User: A loop proline sits amid the site this antibody Fv faces on its target, a bacterial GIY-YIG domain-containing protein.

Target: MRHSYVYILINETNTVLYIGVTNNLIKRIYQHKMKLASGFTSKYNVNKLIYYEIYEDITEAIKREKQLKGGSRKKKIDLIIKSNPNFTDLYQEIASS

Starting Fv: VH: QVQLVQSGAEVKKPGASVKVSCKASGYIIANYLMNWMRQAPGQGLEWMGWILQRDDSTKYADKFQGRVTFTLDTSISTAYMELSRLRSDDTAVYYCARLANGTTAFGYWGQGTLVTVSS VL: DVVMTQSPLSLPVTLGQPASISCRSSQSVVDIYGNTNLHWYLQKPGQSPQLLIYKVSNRVSGVPDRFSGSGSGTDFTLKISRVEAEDVGVYYCMQFTDGTFTFGQGTKLEIK

A model of the two together, with the target as the first chain:
């Protein structure tokens, strides 16, 4: 089974958000951290993974991504706080075997 | 070193308001949840809510909704909890607290502020 | 709302003997990433609470290894293998889910 992921990145000062979709979360976050994925995230150092959702259907993941992008910053922050109130980088956890 | 230092004890009459301060050092106060708890004499800890100033996000426990307000003054790194229309059963020690890094556990606590409400 | 229930509420213990405190949640305290957000605090007489154990079983640096936490689902336990005089105080479990925190009622540990 190949999963799709909707994810949220933030910069080190917790001020700039980025929302994306991928079918390989670990690889995509590594690419962001190495400045190999997006001009925006590279330019603004937005590479701390603070939230993700898992979908079996890429179409549902894309729909969710659009929904999140259309929402306010406050709605995104309130969503993140429900699971990750300390804004911890989740990358180490998902990258560990 | 994260440190939380609270204002001194207060005595209030029923119907008044109280505003307890919590001065933070060792981190940027607006970027972390500031939580408030209270503890009535001989009773357990009770969570009152939190504020995250950077994002204008607050959560009040249902019991306190409508009577409590959290604010921050980032210029002096100080959080405030104001409780209005005080009654005798609001007599308690009030605590501010911050999460330990990487956890959802309170790793840093203020020393507590006794608020006594008596007629 | 999640309700946290501790037992016993009063725990007199002879020095050097083990102690065990139960904490039960009314619903799961496991978040969407599989973390169990259940924590233990000690409030010594006249002091602020201090964190002992986070995420069920992880001791905070400086907490003696005679303290251990365990459990899963909705049932959690804090154990002290040999109670010492400095262990006197009130123990609280606490959970975090969906943006809110809930404490248990507390367990007062006393030396008899």
């Amino acid at each position: 089974m190949r999963h799709s992921y909707v994810y949220i990145l933030i910069n080190e000062t917790n001020t700039v958000l980025y929302i994306g979709v991928t079918n390989n979360l670990i690889k995509r976050i590594y690419q962001h951290k190495m400045k190999l994925a997006s001009g925006f995230t590279s330019k603004y150092n937005v590479n701390k993974l603070i939230y993700y959702e898992i979908y079996e259907d890429i179409t549902e993941a894309i729909k969710r991504e659009k929904q999140l992008k259309g929402g306010s910053r406050k709605k995104k922050i309130d969503l993140i706080i429900k699971s990750n109130p300390n804004f911890t980088d989740l990358y180490q956890e998902i990258a560990s075997s | 070193q994260v440190q939380l230092v609270q204002s001194g004890a207060e005595v209030k009459k029923p119907g008044a308001s109280v505003k307890v301060s919590c001065k933070a050092s060792g981190y940027i106060i607006a970027n972390y949840l500031m939580n408030w708890m209270r503890q009535a004499p001989g009773q357990g800890l009770e969570w009152m809510g939190w504020i995250l100033q950077r994002d204008d996000s607050t959560k009040y426990a249902d019991k306190f909704q409508g009577r409590v307000t959290f604010t921050l003054d980032t210029s002096i790194s100080t959080a405030y909890m104001e409780l209005s229309r005080l009654r005798s059963d609001d007599t308690a020690v009030y605590y501010c607290a911050r999460l330990a890094n990487g956890t959802t556990a309170f790793g840093y606590w203020g020393q507590g502020t006794l608020v006594t409400v008596s007629s | 709302d999640v309700v946290m229930t501790q037992s016993p509420l009063s725990l007199p213990v002879t020095l050097g003997q083990p102690a065990s405190i139960s904490c039960r949640s009314s619903q799961s305290v496991v978040d969407i990433y599989g973390n169990t957000n259940l924590h233990w605090y000690l409030q010594k007489p006249g002091q602020s609470p201090q964190l002992l154990i986070y995420k069920v079983s992880n001791r905070v640096s400086g907490v003696p290894d005679r303290f251990s936490g365990s459990g899963s689902g909705t049932d959690f336990t804090l154990k002290i293998s040999r109670v010492e005089a400095e262990d006197v105080g009130v123990y609280y479990c606490m959970q975090f889910t969906d943006g809110t925190f809930t404490f248990g009622q507390g367990t007062k540990l006393e030396i008899k």

How do they meet?

Reply: That proline, P85, lies against heavy L99, heavy T104 and light F96. Antibody residues carry "heavy" or "light" and are numbered sequentially along each chain; all others are the target's. Every structure and outcome here is computed, with no experiment behind it.

User: Would heavy R54A with light Y33N hurt the antibody's grip?

Reply: Yes, predicted binding weakens sharply. Heavy R54 originally hydrogen-bonds to the N14 backbone, while light Y33 bonds to the Y52 backbone and rests against Y52, S83 and L90. The variant cannot be placed reliably, so its contacts are unknown.

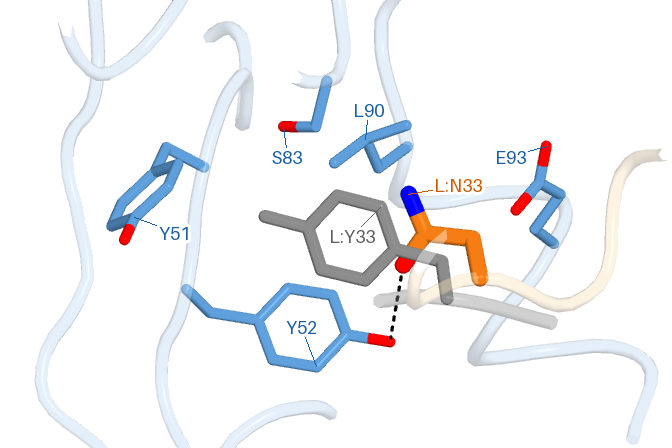
Light Y33N near Y52, S83 and L90, with the old side chain gray, the new orange and target residues blue. The close-ups each come from a single predicted structure, whose polar contacts are dashed; only those that persist from model to model count as bonds in the text.

User: Would heavy L99S with heavy G102L bind any differently?

Reply: Yes, far more weakly in the prediction, with no dependable pose. In CDR-H3, serine may forfeit leucine's packing against P85 and N86, or replacing glycine may strain the loop.

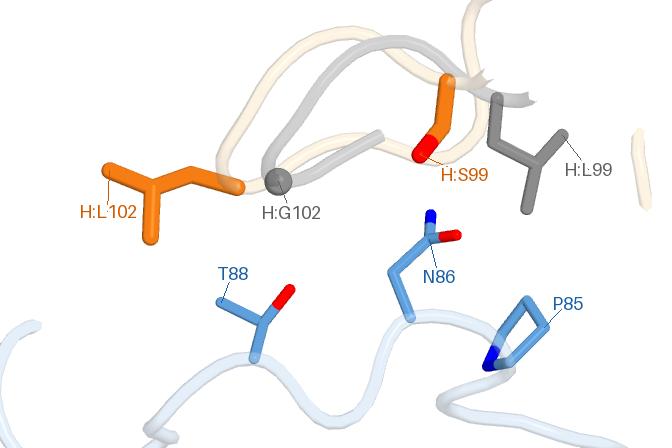
Heavy L99S and heavy G102L beside P85, N86 and T88.

User: What happens with heavy L52S, heavy L99F and light D31Y?

Reply: Predicted binding decreases greatly. Heavy F99 still meets P85 and N86, and light Y31 leans on S83, but heavy S52 loses leucine's contact with F87. The salt bridge from heavy D55 to R73 also disappears, suggesting a loosened CDR-H2.

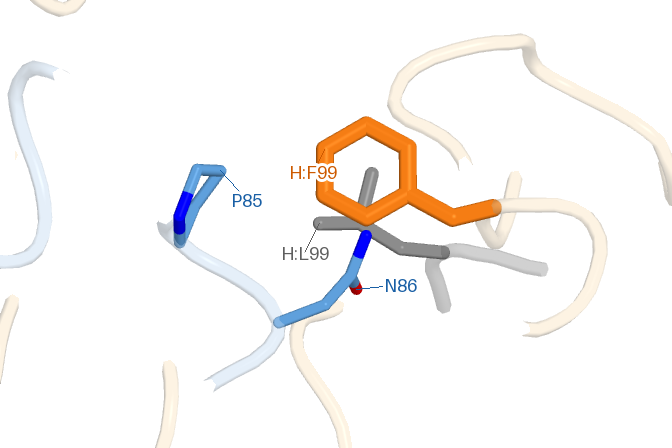
Heavy L99F beside P85 and N86.

User: What is the effect of heavy L33I with heavy A100Y?

Reply: Negative, as modelled. Heavy position 33 stays marginal, and heavy Y100 keeps alanine's backbone hydrogen bond to N86. The contacts do not explain the drop.

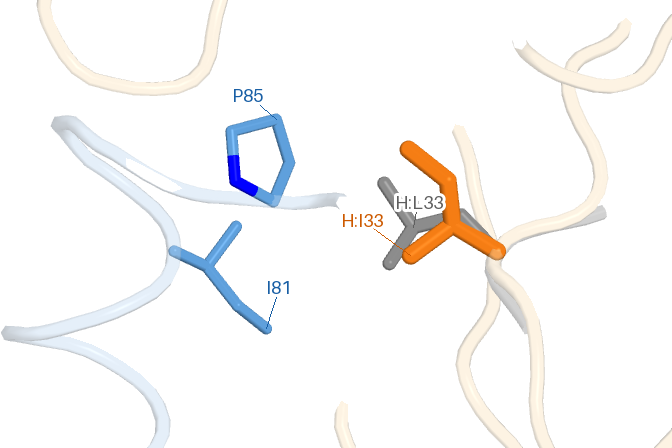
Heavy L33I near I81 and P85.

User: Would heavy L52W with light D98Y loosen the hold?

Reply: Yes, weaker binding is expected. Tryptophan reaches N14, I77 and I81 besides F87, but heavy R54 lets go of N14, and light position 98 loses its backbone bond to K82. Extra packing may not repay the lost hydrogen bonds.

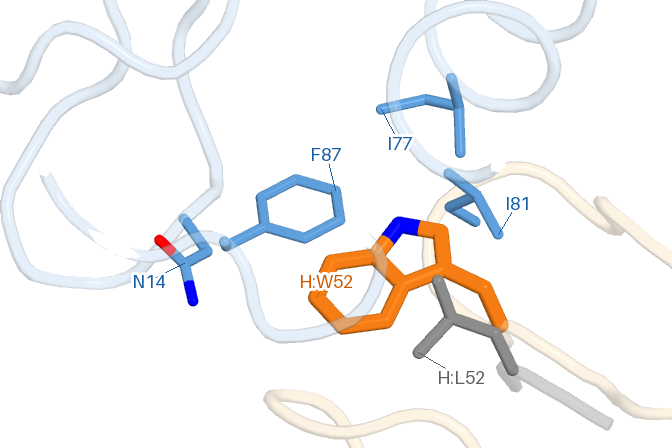
Heavy L52W among N14, I77, I81 and F87.

User: Would light Y33V with light F96M change binding?

Reply: Yes, it is predicted to be much weaker. Two aromatic rings go, one from the Y52 and L90 patch and one from K82 and P85. No trustworthy pose emerges to show which matters more.

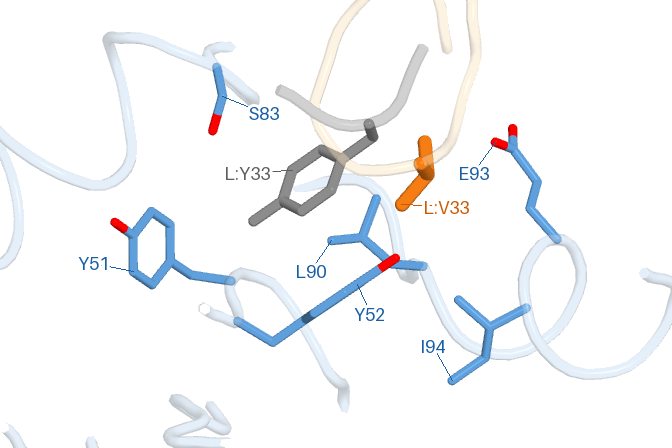
Light Y33V near Y52, S83 and L90.

User: What follows from light Y33R with light N35V?

Reply: Computed binding decreases. Arginine retains contact with Y52 and L90, bonds to the S83 backbone and forms a salt bridge with E93, which light N35 only grazes before mutation. That apparently cannot offset losing tyrosine's bond to Y52 and light D98's bond to K82.

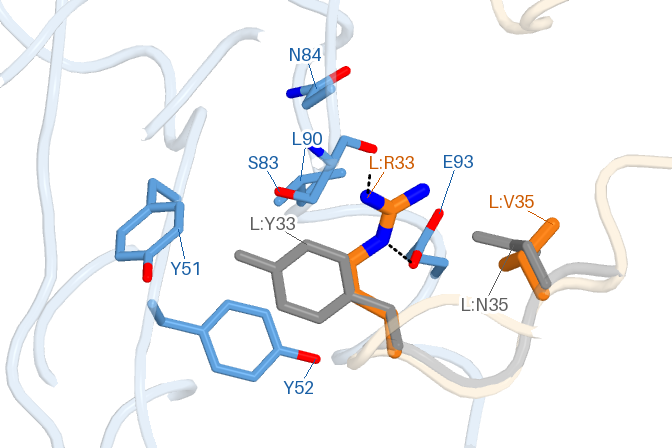
Light Y33R and light N35V near Y52, S83, L90 and E93.

User: What is the verdict on heavy T103Y with light Y33W?

Reply: Positive for predicted binding, so this variant replaces the start as the running best. Tryptophan preserves the Y52 backbone bond and extends its packing to Y51 and N84, while heavy position 103 remains peripheral. The broader ring plausibly helps, though the mutations arrive together.

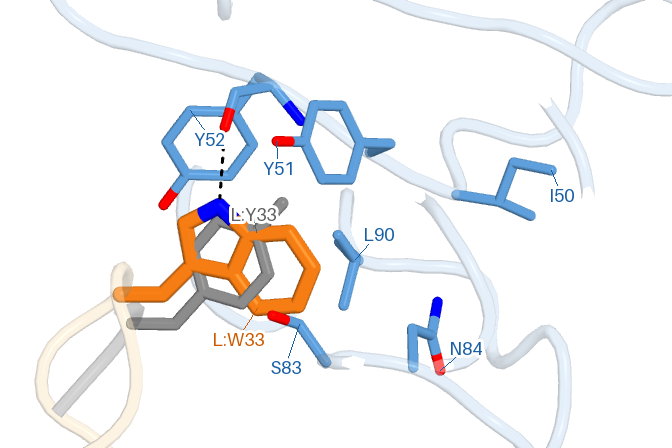
Light Y33W against Y51, Y52, S83, N84 and L90.

User: Would heavy L52H, heavy L99I and light G99S hurt the grip?

Reply: Yes, modelled binding weakens and the pose changes. Heavy position 52 trades F87 for P85, heavy position 99 leaves P85 and N86, and light position 99 loses a backbone bond to K82. The shift obscures each mutation's role.

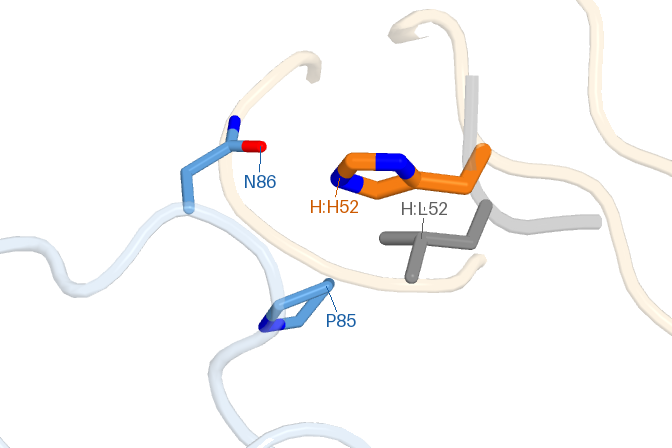
Heavy L52H near P85 and N86, with the old antibody laid onto the new pose.

User: Would heavy N31S, R54N and D55W bind differently from the running best?

Reply: Yes, more strongly by prediction, and all three carry forward. Heavy W55 exchanges aspartate's salt bridge for a bond to the N14 backbone and packing across T15, L17, R73 and I77. Heavy S31 bonds to T13 and N14, where asparagine hardly reaches. Heavy N54 rests on T15, and removing arginine may ease repulsion from R73.

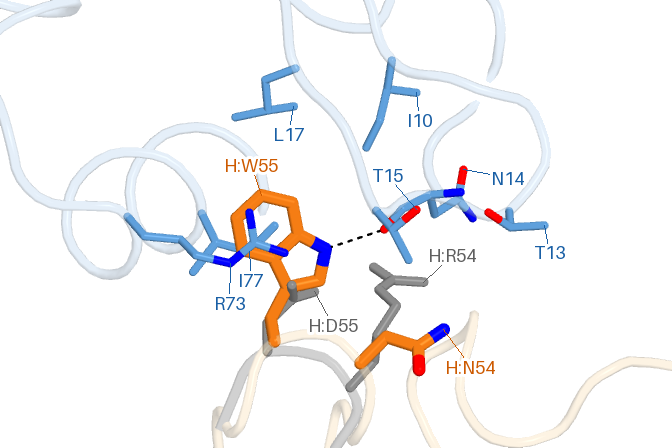
Heavy D55W and heavy R54N near N14, T15, L17, R73 and I77.

User: What happens with heavy W55E, heavy G102Y and light W33Y?

Reply: Expected binding falls steeply. Glutamate keeps none of heavy W55's contacts and finds no steady pairing with R73. Light Y33 covers less than tryptophan, and heavy position 102 stays at the fringe. Lost aromatic packing is a likely contributor.

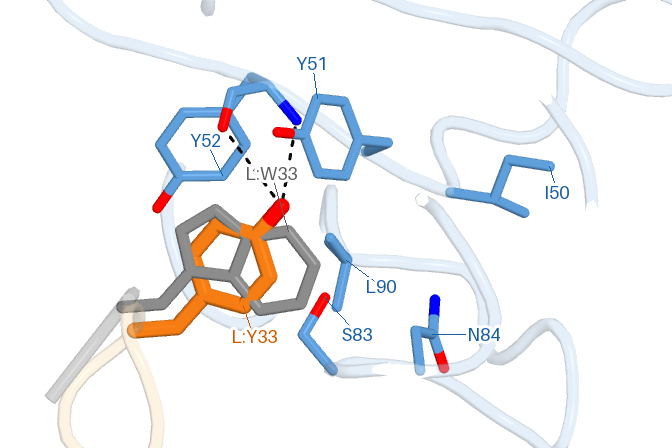
Light W33Y beside Y51, Y52, S83 and L90.

User: And the effect of heavy N101E with light W33N?

Reply: Negative, by prediction. Heavy position 101 only skims N86 either way. Light N33 merely brushes S83, probably being too small to span tryptophan's patch or reach the Y52 backbone.

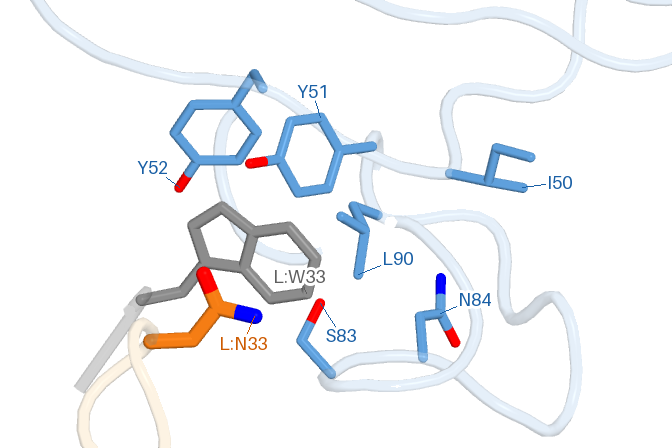
Light W33N near Y51, Y52, S83 and L90.

User: Would heavy Y103S with light W33Y weaken the hold?

Reply: No, predicted binding holds about steady. Light Y33 covers less but keeps the Y52 bond and L90 contact, while heavy position 103 stays marginal. Either ring seems adequate, which points toward the heavy mutations in the earlier variant containing heavy W55E. The running best is unchanged.

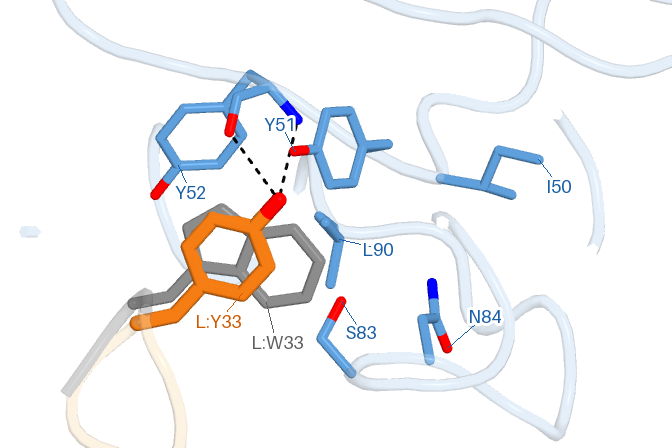
Light W33Y beside Y51, Y52 and L90.

User: Would heavy Y32H, heavy L33I and light F96I alter binding?

Reply: Yes, it is computed to be weaker. Both heavy positions touch only lightly, before and after. Light I96 keeps P85 but loses phenylalanine's contacts with K82 and S83, suggesting that the ring's reach matters.

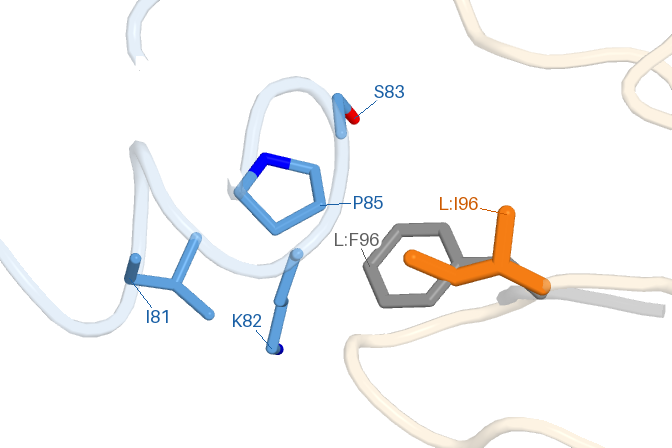
Light F96I near K82, S83 and P85.

User: What comes of heavy S31T, L33M and L52I?

Reply: Predicted binding decreases. Heavy T31 loses serine's bonds to T13 and N14, heavy I52 swaps I77 and F87 for I81, and heavy M33 gains packing against P85. Branching next to the backbone may fit poorly at heavy positions 31 and 52.

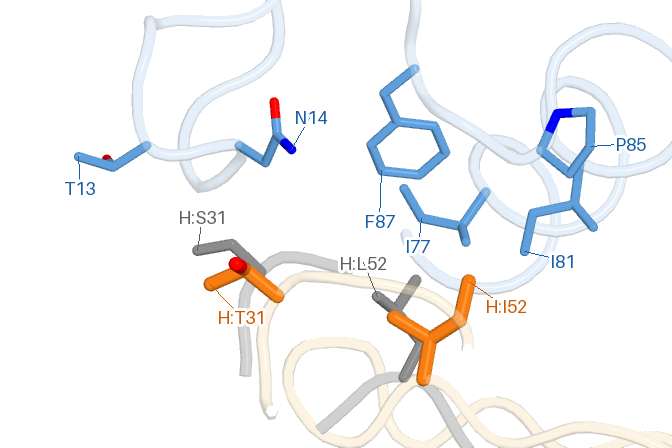
Heavy L52I and heavy S31T near T13, N14, I77, I81 and F87.

User: What do heavy Y103T and light F96Y do for binding?

Reply: Positive, as modelled, making this the running best. Light Y96 gives up packing with K82 and S83 but keeps P85 and bonds to the I81 backbone, presumably through its hydroxyl. Heavy T103 makes a backbone bond to N86, which tyrosine only grazes. Either bond could contribute.

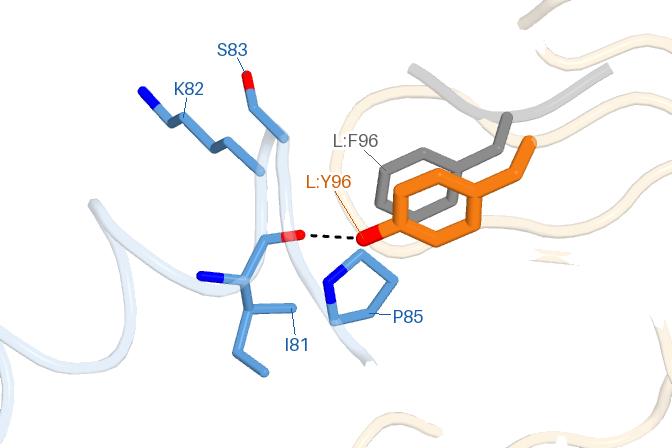
Light F96Y beside I81, K82, S83 and P85.

User: Which design is best overall?

Reply: The one carrying heavy N31S, R54N and D55W with light Y33W and F96Y; heavy position 103 is back to threonine. Its interface is confidently modelled, and its predicted binding is far better than the start's.

Final Fv: VH: QVQLVQSGAEVKKPGASVKVSCKASGYIIASYLMNWMRQAPGQGLEWMGWILQNWDSTKYADKFQGRVTFTLDTSISTAYMELSRLRSDDTAVYYCARLANGTTAFGYWGQGTLVTVSS VL: DVVMTQSPLSLPVTLGQPASISCRSSQSVVDIWGNTNLHWYLQKPGQSPQLLIYKVSNRVSGVPDRFSGSGSGTDFTLKISRVEAEDVGVYYCMQYTDGTFTFGQGTKLEIK

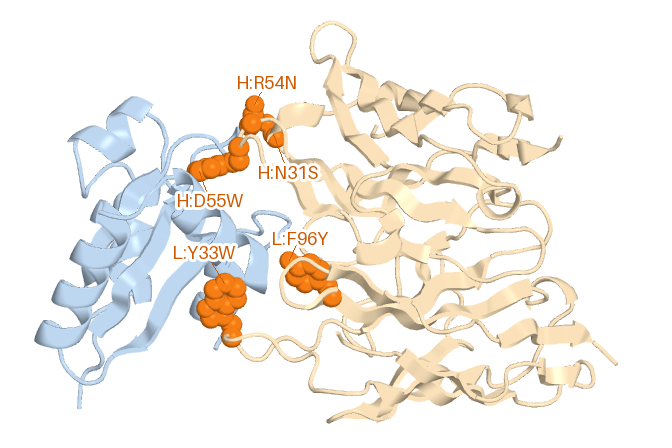
The whole final complex, with the target pale blue, the antibody pale orange and side chains differing from the start as orange spheres.

User: What does this target want from a binder?

Reply: The predictions favor aromatic side chains that both pack and hydrogen-bond to the target's backbone: tryptophan at heavy 55 by N14, tryptophan or tyrosine at light 33 by Y52, and tyrosine at light 96 by I81 and P85. They also favor serine at heavy 31 beside T13, and leucines at heavy 52 and heavy 99 against F87 and P85 respectively, alongside backbone bonds to K82 and N86.

They disfavor replacing those rings with small or charged residues, even when a salt bridge forms, and reshaping either leucine. Because every variant combines mutations, these preferences for single positions remain inferences.